Side-chain changes in a nanobody modelled against a Synechococcus lysozyme inhibitor

The target was the membrane-bound lysozyme inhibitor of c-type lysozyme from an unclassified Synechococcus.

Target sequence: MSYRCSGGEQLEATYYELRDRSLAFVRLRLPDGRQLTLPQIASASGARFSADRELTWWIKGNSGFLQQRDSEGEWRVTLKDCDSVV

Starting nanobody, numbered sequentially along the chain: QVQLVESGGGLVQAGGSLRLSCTASGRTSGIVLVAWFRQAPGKERDRVSAIDIEYGLTWYHDSVKGRFTISRDNAKNTVYLQMNSLKPEDTAVYYCAAVQLPPENSLLFSDYWGQGTQVTVSS

A model of the two together, with the target as the first chain:
Amino acid sequence: MSYRCSGGEQLEATYYELRDRSLAFVRLRLPDGRQLTLPQIASASGARFSADRELTWWIKGNSGFLQQRDSEGEWRVTLKDCDSVV
Amino acid sequence: QVQLVESGGGLVQAGGSLRLSCTASGRTSGIVLVAWFRQAPGKERDRVSAIDIEYGLTWYHDSVKGRFTISRDNAKNTVYLQMNSLKPEDTAVYYCAAVQLPPENSLLFSDYWGQGTQVTVSS
Repeated sequence: MSYRCSGGEQLEATYYELRDRSLAFVRLRLPDGRQLTLPQIASASGARFSADRELTWWIKGNSGFLQQRDSEGEWRVTLKDCDSVV
Repeated sequence: QVQLVESGGGLVQAGGSLRLSCTASGRTSGIVLVAWFRQAPGKERDRVSAIDIEYGLTWYHDSVKGRFTISRDNAKNTVYLQMNSLKPEDTAVYYCAAVQLPPENSLLFSDYWGQGTQVTVSS
């Protein structure tokens, strides 16, 4: 799944789930070239994939955004309005 | 093609510490995520912690945050779970699982599980 964000950034995501559904995860290629593997965590809406102290990829429908912790521990949206492209 | 072996479980008093190890052998190239799970008698298996192998990014269940630390030593193909300030409710069989992605950029993956190691915390 490819996404384009409002700043023109591109992000690739592949979604996986184990057969017993004990773990879902995303393989995420960030605009800076890093490829991360993040577990899905509980979410009231959509799906959320997170490393607790670093970053969260949050999707709902065909849209998503990336949050990252700053040096003071506050979550900041660093990629926003990311829409899937065919 | 990958075998996982857990070690480090045992009996410990509340407030104590244990360090679990999960060592992978075989064709370990392409392992991208390792997770620890636990299952207490009469309960569903719960996810405890996970680590991204390449960058070392971590996740923890709320019930263990601040007490448990997951880490990896890629040179030894080993993931550790350091468990501090143990409580009786931490008593469970602990399992590690590894996810391996093939190099051909496929939607396929393989998952592997260890045999489990018993952790018993007495009051």

All structures and binding changes were computed predictions, not laboratory measurements.

Against the starting design, the binder substitution Val32→Gln in CDR1 likely tied on predicted binding. Valine had rested against target Thr37, whereas glutamine lay along target Arg27 and hydrogen-bonded to it. Binder Tyr55 also lost touch with target Gln35. The gains and losses may have cancelled, and the starting design remained the current lead.

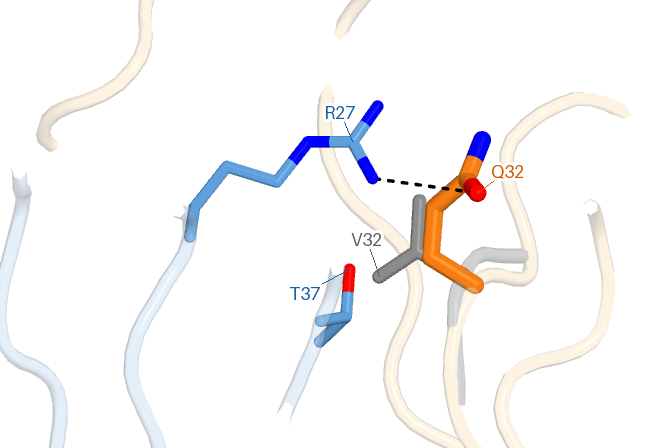
Val32→Gln beside target Arg27 and Thr37, with the old side chain in gray, the new one in orange and target residues in blue. Dashes in these pictures mark polar contacts in a single prediction; some don't hold up in repeat predictions, and the text doesn't count them.

Per the model, Asp52→Tyr in CDR2 probably lowered affinity sharply. The aspartate had hydrogen-bonded to the backbone of target Thr37, and the mutant could not be placed reliably on the target. A bulky ring plausibly did not fit where a short polar side chain had met the target's main chain. The aspartate was kept.

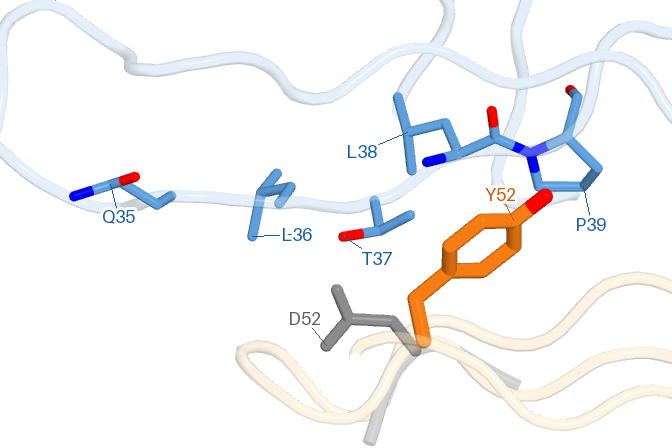
Asp52→Tyr laid onto the earlier pose, with target Gln35, Leu36, Thr37, Leu38 and Pro39.

With Asp111→Tyr in CDR3, the complex was predicted to stay about as stable as before. Both side chains leaned on target Leu18, suggesting that this contact did not need a negative charge. Binder Phe109 lost its contact with target Glu17, and the substitution was not adopted.

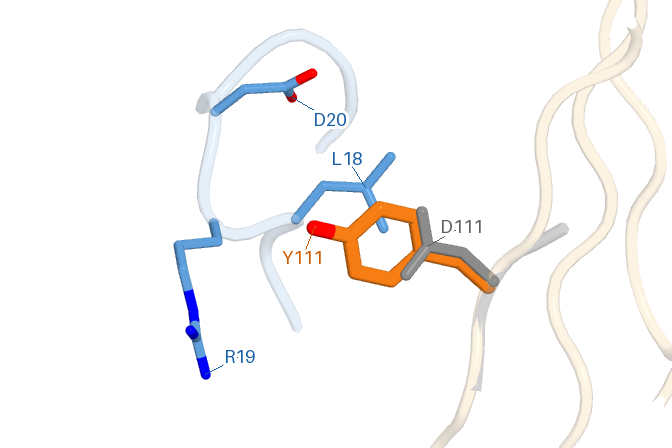
Asp111→Tyr with target Leu18, Arg19 and Asp20.

The Leu33→Arg/Thr58→Asn/Val99→Ile/Leu101→Phe form of the binder was expected to grip the target far less tightly and was dropped. In the current lead, Leu33 of CDR1 and Val99 and Leu101 of CDR3 covered target Tyr16, Phe25, Arg27 and Thr37, while Thr58 of CDR2 made a backbone hydrogen bond with target Asp52. The mutant had no dependable binding geometry. Placing a positive charge near target Phe25, or crowding that patch, could have been responsible, but no substitution was tested alone.

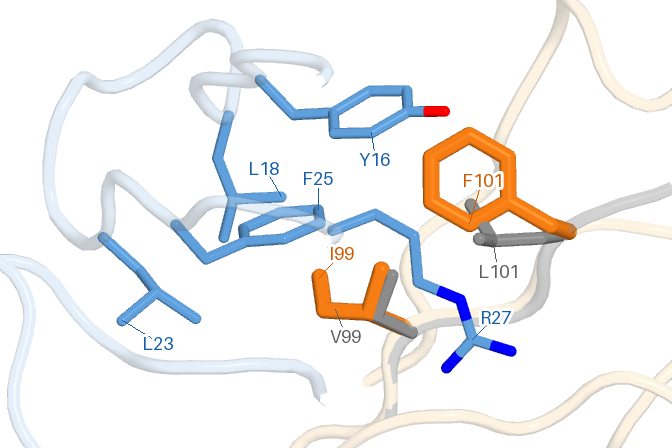
Leu101→Phe and Val99→Ile laid onto the earlier pose, with target Tyr16, Leu18, Leu23, Phe25 and Arg27.

Against the current lead, Ser106→Pro in CDR3 likely won on predicted binding. Serine had only grazed target Tyr16, but with proline the binder's backbone hydrogen-bonded to that residue. Proline restricts backbone rotation, so it may have held the loop in a shape suited to the bond. This mutant became the current lead.

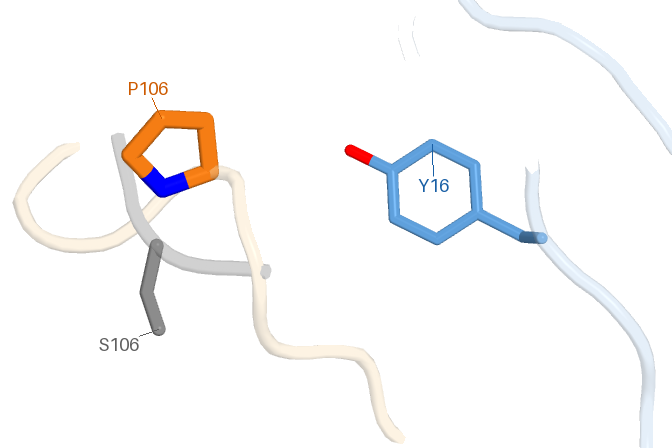
Ser106→Pro with target Tyr16.

Per the model, Trp59→Gln in CDR2 probably boosted affinity, and it was carried forward. Glutamine met the same target residues as tryptophan: Pro39, Ile41 and Asp52. Elsewhere, binder Val32 gained contact with target Arg27, binder Leu33 with target Leu23, and binder Ala50 with target Pro39. The slimmer, more polar side chain may have fitted better on a patch that mixes hydrophobic and acidic groups.

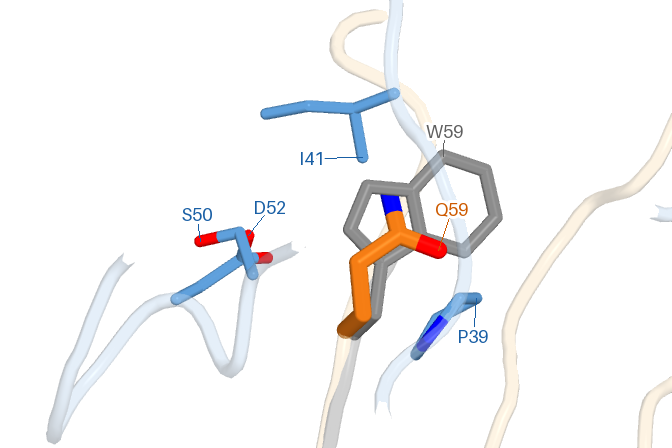
Trp59→Gln with target Pro39, Ile41, Ser50 and Asp52.

After Thr58→Ala in CDR2, the modelled complex held together much as before. The hydrogen bond to target Asp52 ran from backbone to backbone, so alanine could make it too, which probably explained the tolerance. The current lead was unchanged.

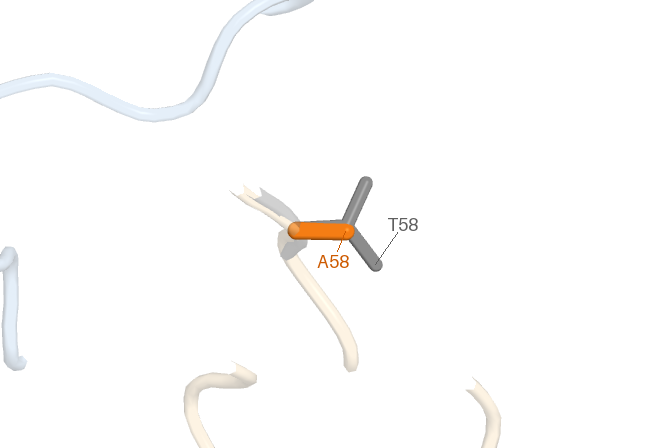
Thr58→Ala, with no target residue close enough to be drawn.

The Leu33→Gly/Leu57→Gly/Gln59→Thr/Leu107→Ile mutant was predicted to hold the target far more loosely and was set aside. Binder Leu33 had touched target Leu23, Phe25 and Thr37, and Leu57 in CDR2 had touched target Leu36, Ala51 and Glu54. Binder Gln59 had covered the patch around target Pro39, while Leu107 in CDR3 only brushed target Tyr16. No trustworthy arrangement emerged for the mutant. Swapping leucines for glycines removes hydrophobic surface and loosens the backbone, a plausible cause that could not be separated from the other changes.

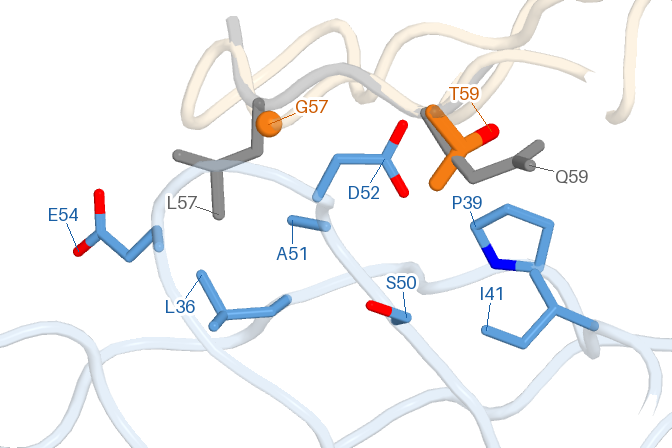
Gln59→Thr and Leu57→Gly laid onto the earlier pose, with target Leu36, Pro39, Ile41, Ala51, Asp52 and Glu54.

Against the current lead, Leu33→Ile/Ala50→Ile/Leu101→Gly/Phe109→Arg likely lost heavily on predicted binding and was not kept. In CDR3, Leu101 had lain against target Tyr16 and Arg27, and Phe109 against target Tyr16 and Leu18. Binder Leu33 had sat by target Phe25, and Ala50 of CDR2 by target Pro39. The mutant's placement was too uncertain to read new contacts. Stripping hydrophobic cover from target Tyr16 may have hurt, as may extra bulk at binder position 50.

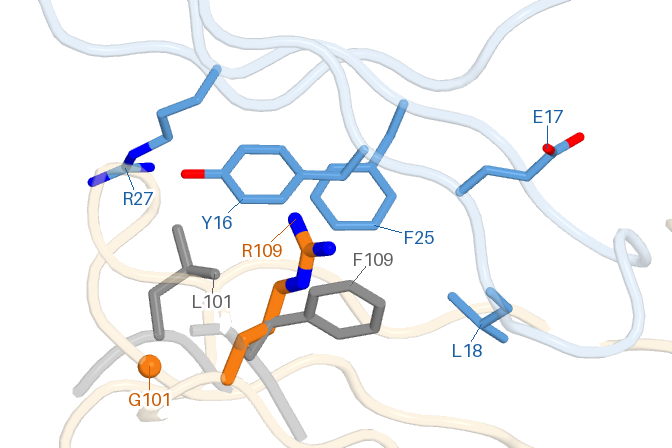
Phe109→Arg and Leu101→Gly laid onto the earlier pose, with target Tyr16, Glu17, Leu18, Phe25 and Arg27.

Per the model, Leu107→Gly in CDR3 probably did not alter affinity appreciably. Both residues made only glancing contact with target Tyr16, so this leucine apparently contributed little despite its size. The current lead stayed as it was.

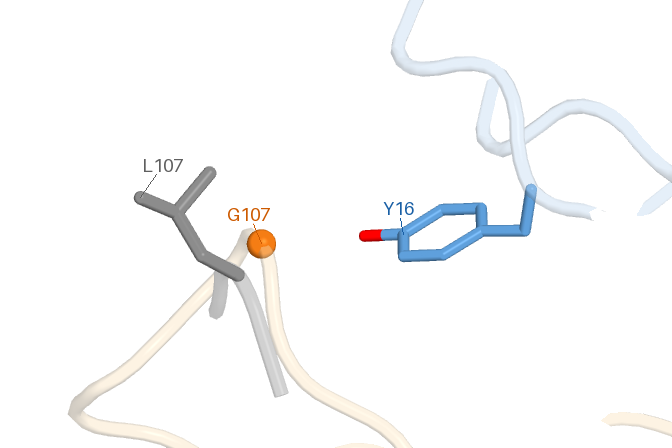
Leu107→Gly with target Tyr16.

Owing to Leu33→Ile/Thr58→Ala/Pro102→Asp/Asp111→Glu, the complex was predicted to strengthen, and all four substitutions entered the current lead. Binder Ile33 kept target Phe25 and Thr37 as neighbours but exchanged Leu23 for Pro39, and binder Asp52 added close contact with target Thr37. Binder Ala58 retained the backbone bond, and Asp102 in CDR3, like the proline before it, had no lasting target contact. Binder Glu111 still met target Leu18 but approached the like charge of target Asp20. A better fit of the branched isoleucine was one possible reason, although the gain could be credited only to the set.

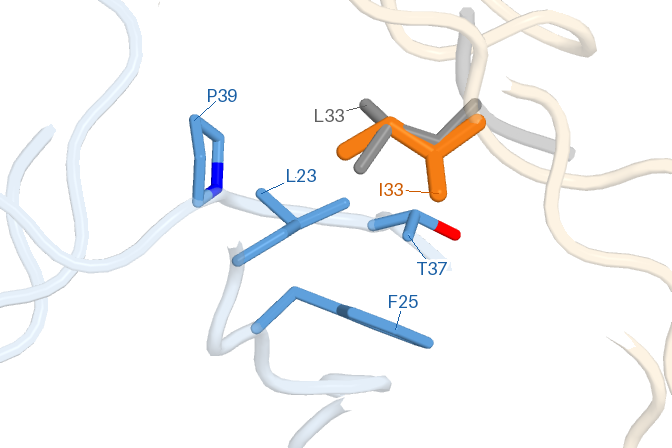
Leu33→Ile with target Leu23, Phe25, Thr37 and Pro39.

The Val32→Ala/Tyr55→Phe/Leu107→Ile/Glu111→Arg form was computed to grip the target less tightly and was discarded. Binder Ala32 still reached target Arg27 and Thr37, Phe55 in CDR2 added target Gln35 to Arg34 and Leu36, and position 107 still skimmed target Thr14 and Tyr16. Binder Arg111 kept target Leu18 and formed a salt bridge with target Asp20, while binder Asp52 lost its added contact with target Thr37. These contacts did not readily explain the decline, and they showed that a new salt bridge need not mean a better design overall.

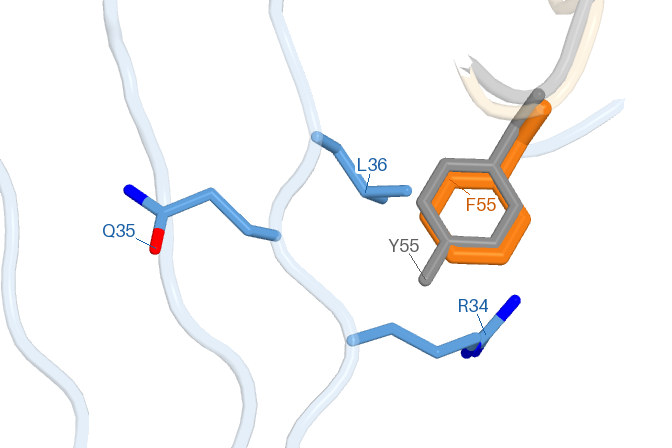
Tyr55→Phe with target Arg34, Gln35 and Leu36.

Against the current lead, the reversal Gln59→Trp likely lost on predicted binding. Both side chains touched target Pro39, Ile41 and Asp52, so the contacts alone gave no reason. Glutamine had now been favored over tryptophan in two sequence backgrounds, and it stayed.

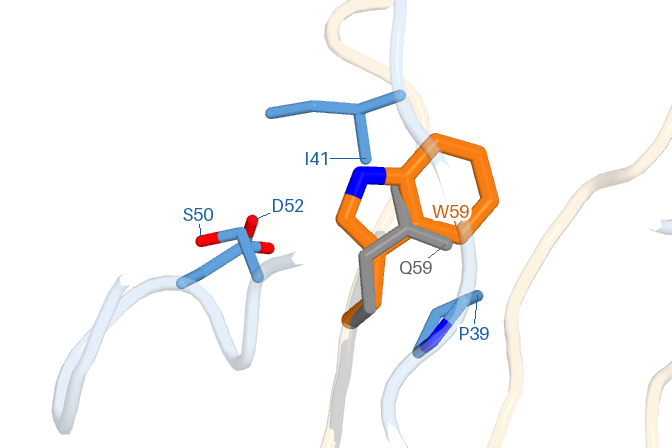
Gln59→Trp with target Pro39, Ile41, Ser50 and Asp52.

Per the model, Phe109→Met in CDR3 probably left affinity about the same. Methionine preserved the contacts with target Tyr16 and Leu18 and also reached target Phe25, while binder Glu111 gained a hydrogen bond to the backbone of target Arg19. A flexible hydrophobic chain could apparently stand in for the ring, but the extra contacts brought no clear benefit, and phenylalanine was retained.

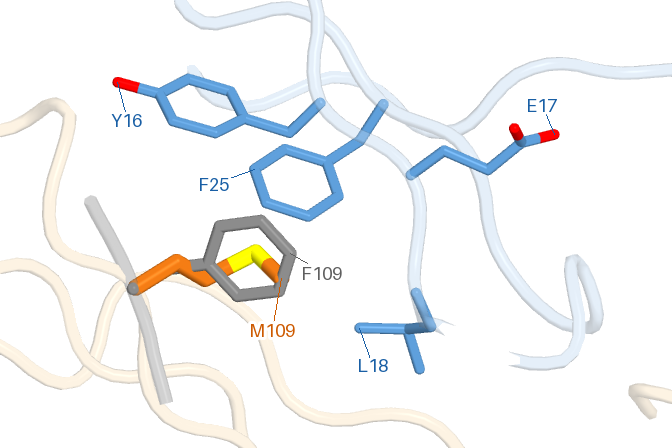
Phe109→Met with target Tyr16, Glu17, Leu18 and Phe25.

With Ser29→Phe in CDR1, the complex was expected to remain about as strong as before. Neither residue engaged the target consistently, so the added hydrophobic surface presumably found no partner. It was not carried forward.

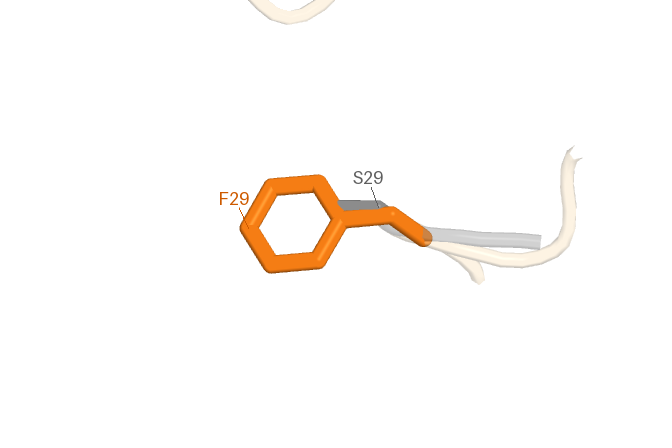
Ser29→Phe, with no target residue close enough to be drawn.

The Gly30→Asn form was predicted to grip the target about as tightly as the current lead. This CDR1 position made no persistent target contact before or after, which probably left the new amide little to contribute. Glycine was kept.

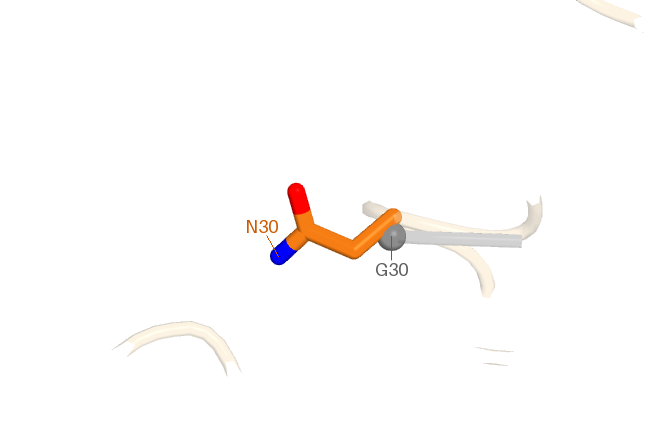
Gly30→Asn, with no target residue close enough to be drawn.

The best design overall carried Leu33→Ile/Thr58→Ala/Trp59→Gln/Pro102→Asp/Ser106→Pro/Asp111→Glu. It was predicted to bind far better than the starting nanobody, and its interface was modelled with confidence.

Final sequence: QVQLVESGGGLVQAGGSLRLSCTASGRTSGIVIVAWFRQAPGKERDRVSAIDIEYGLAQYHDSVKGRFTISRDNAKNTVYLQMNSLKPEDTAVYYCAAVQLDPENPLLFSEYWGQGTQVTVSS

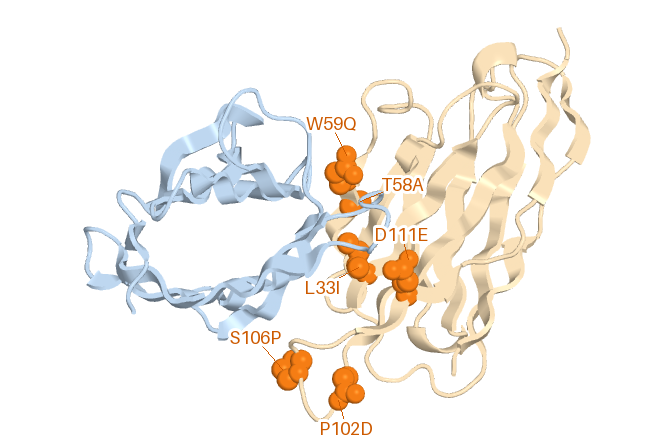
The whole final complex, with the target in pale blue, the binder in pale orange and the side chains that differ from the start as orange spheres.

On this target, the predictions favored hydrophobic cover over Tyr16, Leu18 and Phe25, supplied by binder Ile33, Val99, Leu101 and either phenylalanine or methionine at 109. Along the target stretch from Arg34 to Ile41, they favored a short aspartate at binder position 52, bonded to the backbone of target Thr37, and glutamine over tryptophan at 59, with binder Ala50, Tyr55 and Leu57 lying alongside. Binder Gln59 and Pro106, whose backbone bonded to target Tyr16, were the only gains traced to single substitutions.

The binder's framework also took part, although it was never varied. Its Phe37 met target Ser22, its Arg47 met target Leu23 and Gln40, and its Tyr60 backbone and Lys65 held target Asp52 through a hydrogen bond and a salt bridge. Binder positions 29, 30, 32, 58, 107 and 111 each tolerated a single substitution without predicted benefit. The predictions argued against large aromatic side chains at binder positions 52 and 59 and, less certainly because those changes came in groups, against glycine or arginine in place of the hydrophobic residues that carried the interface.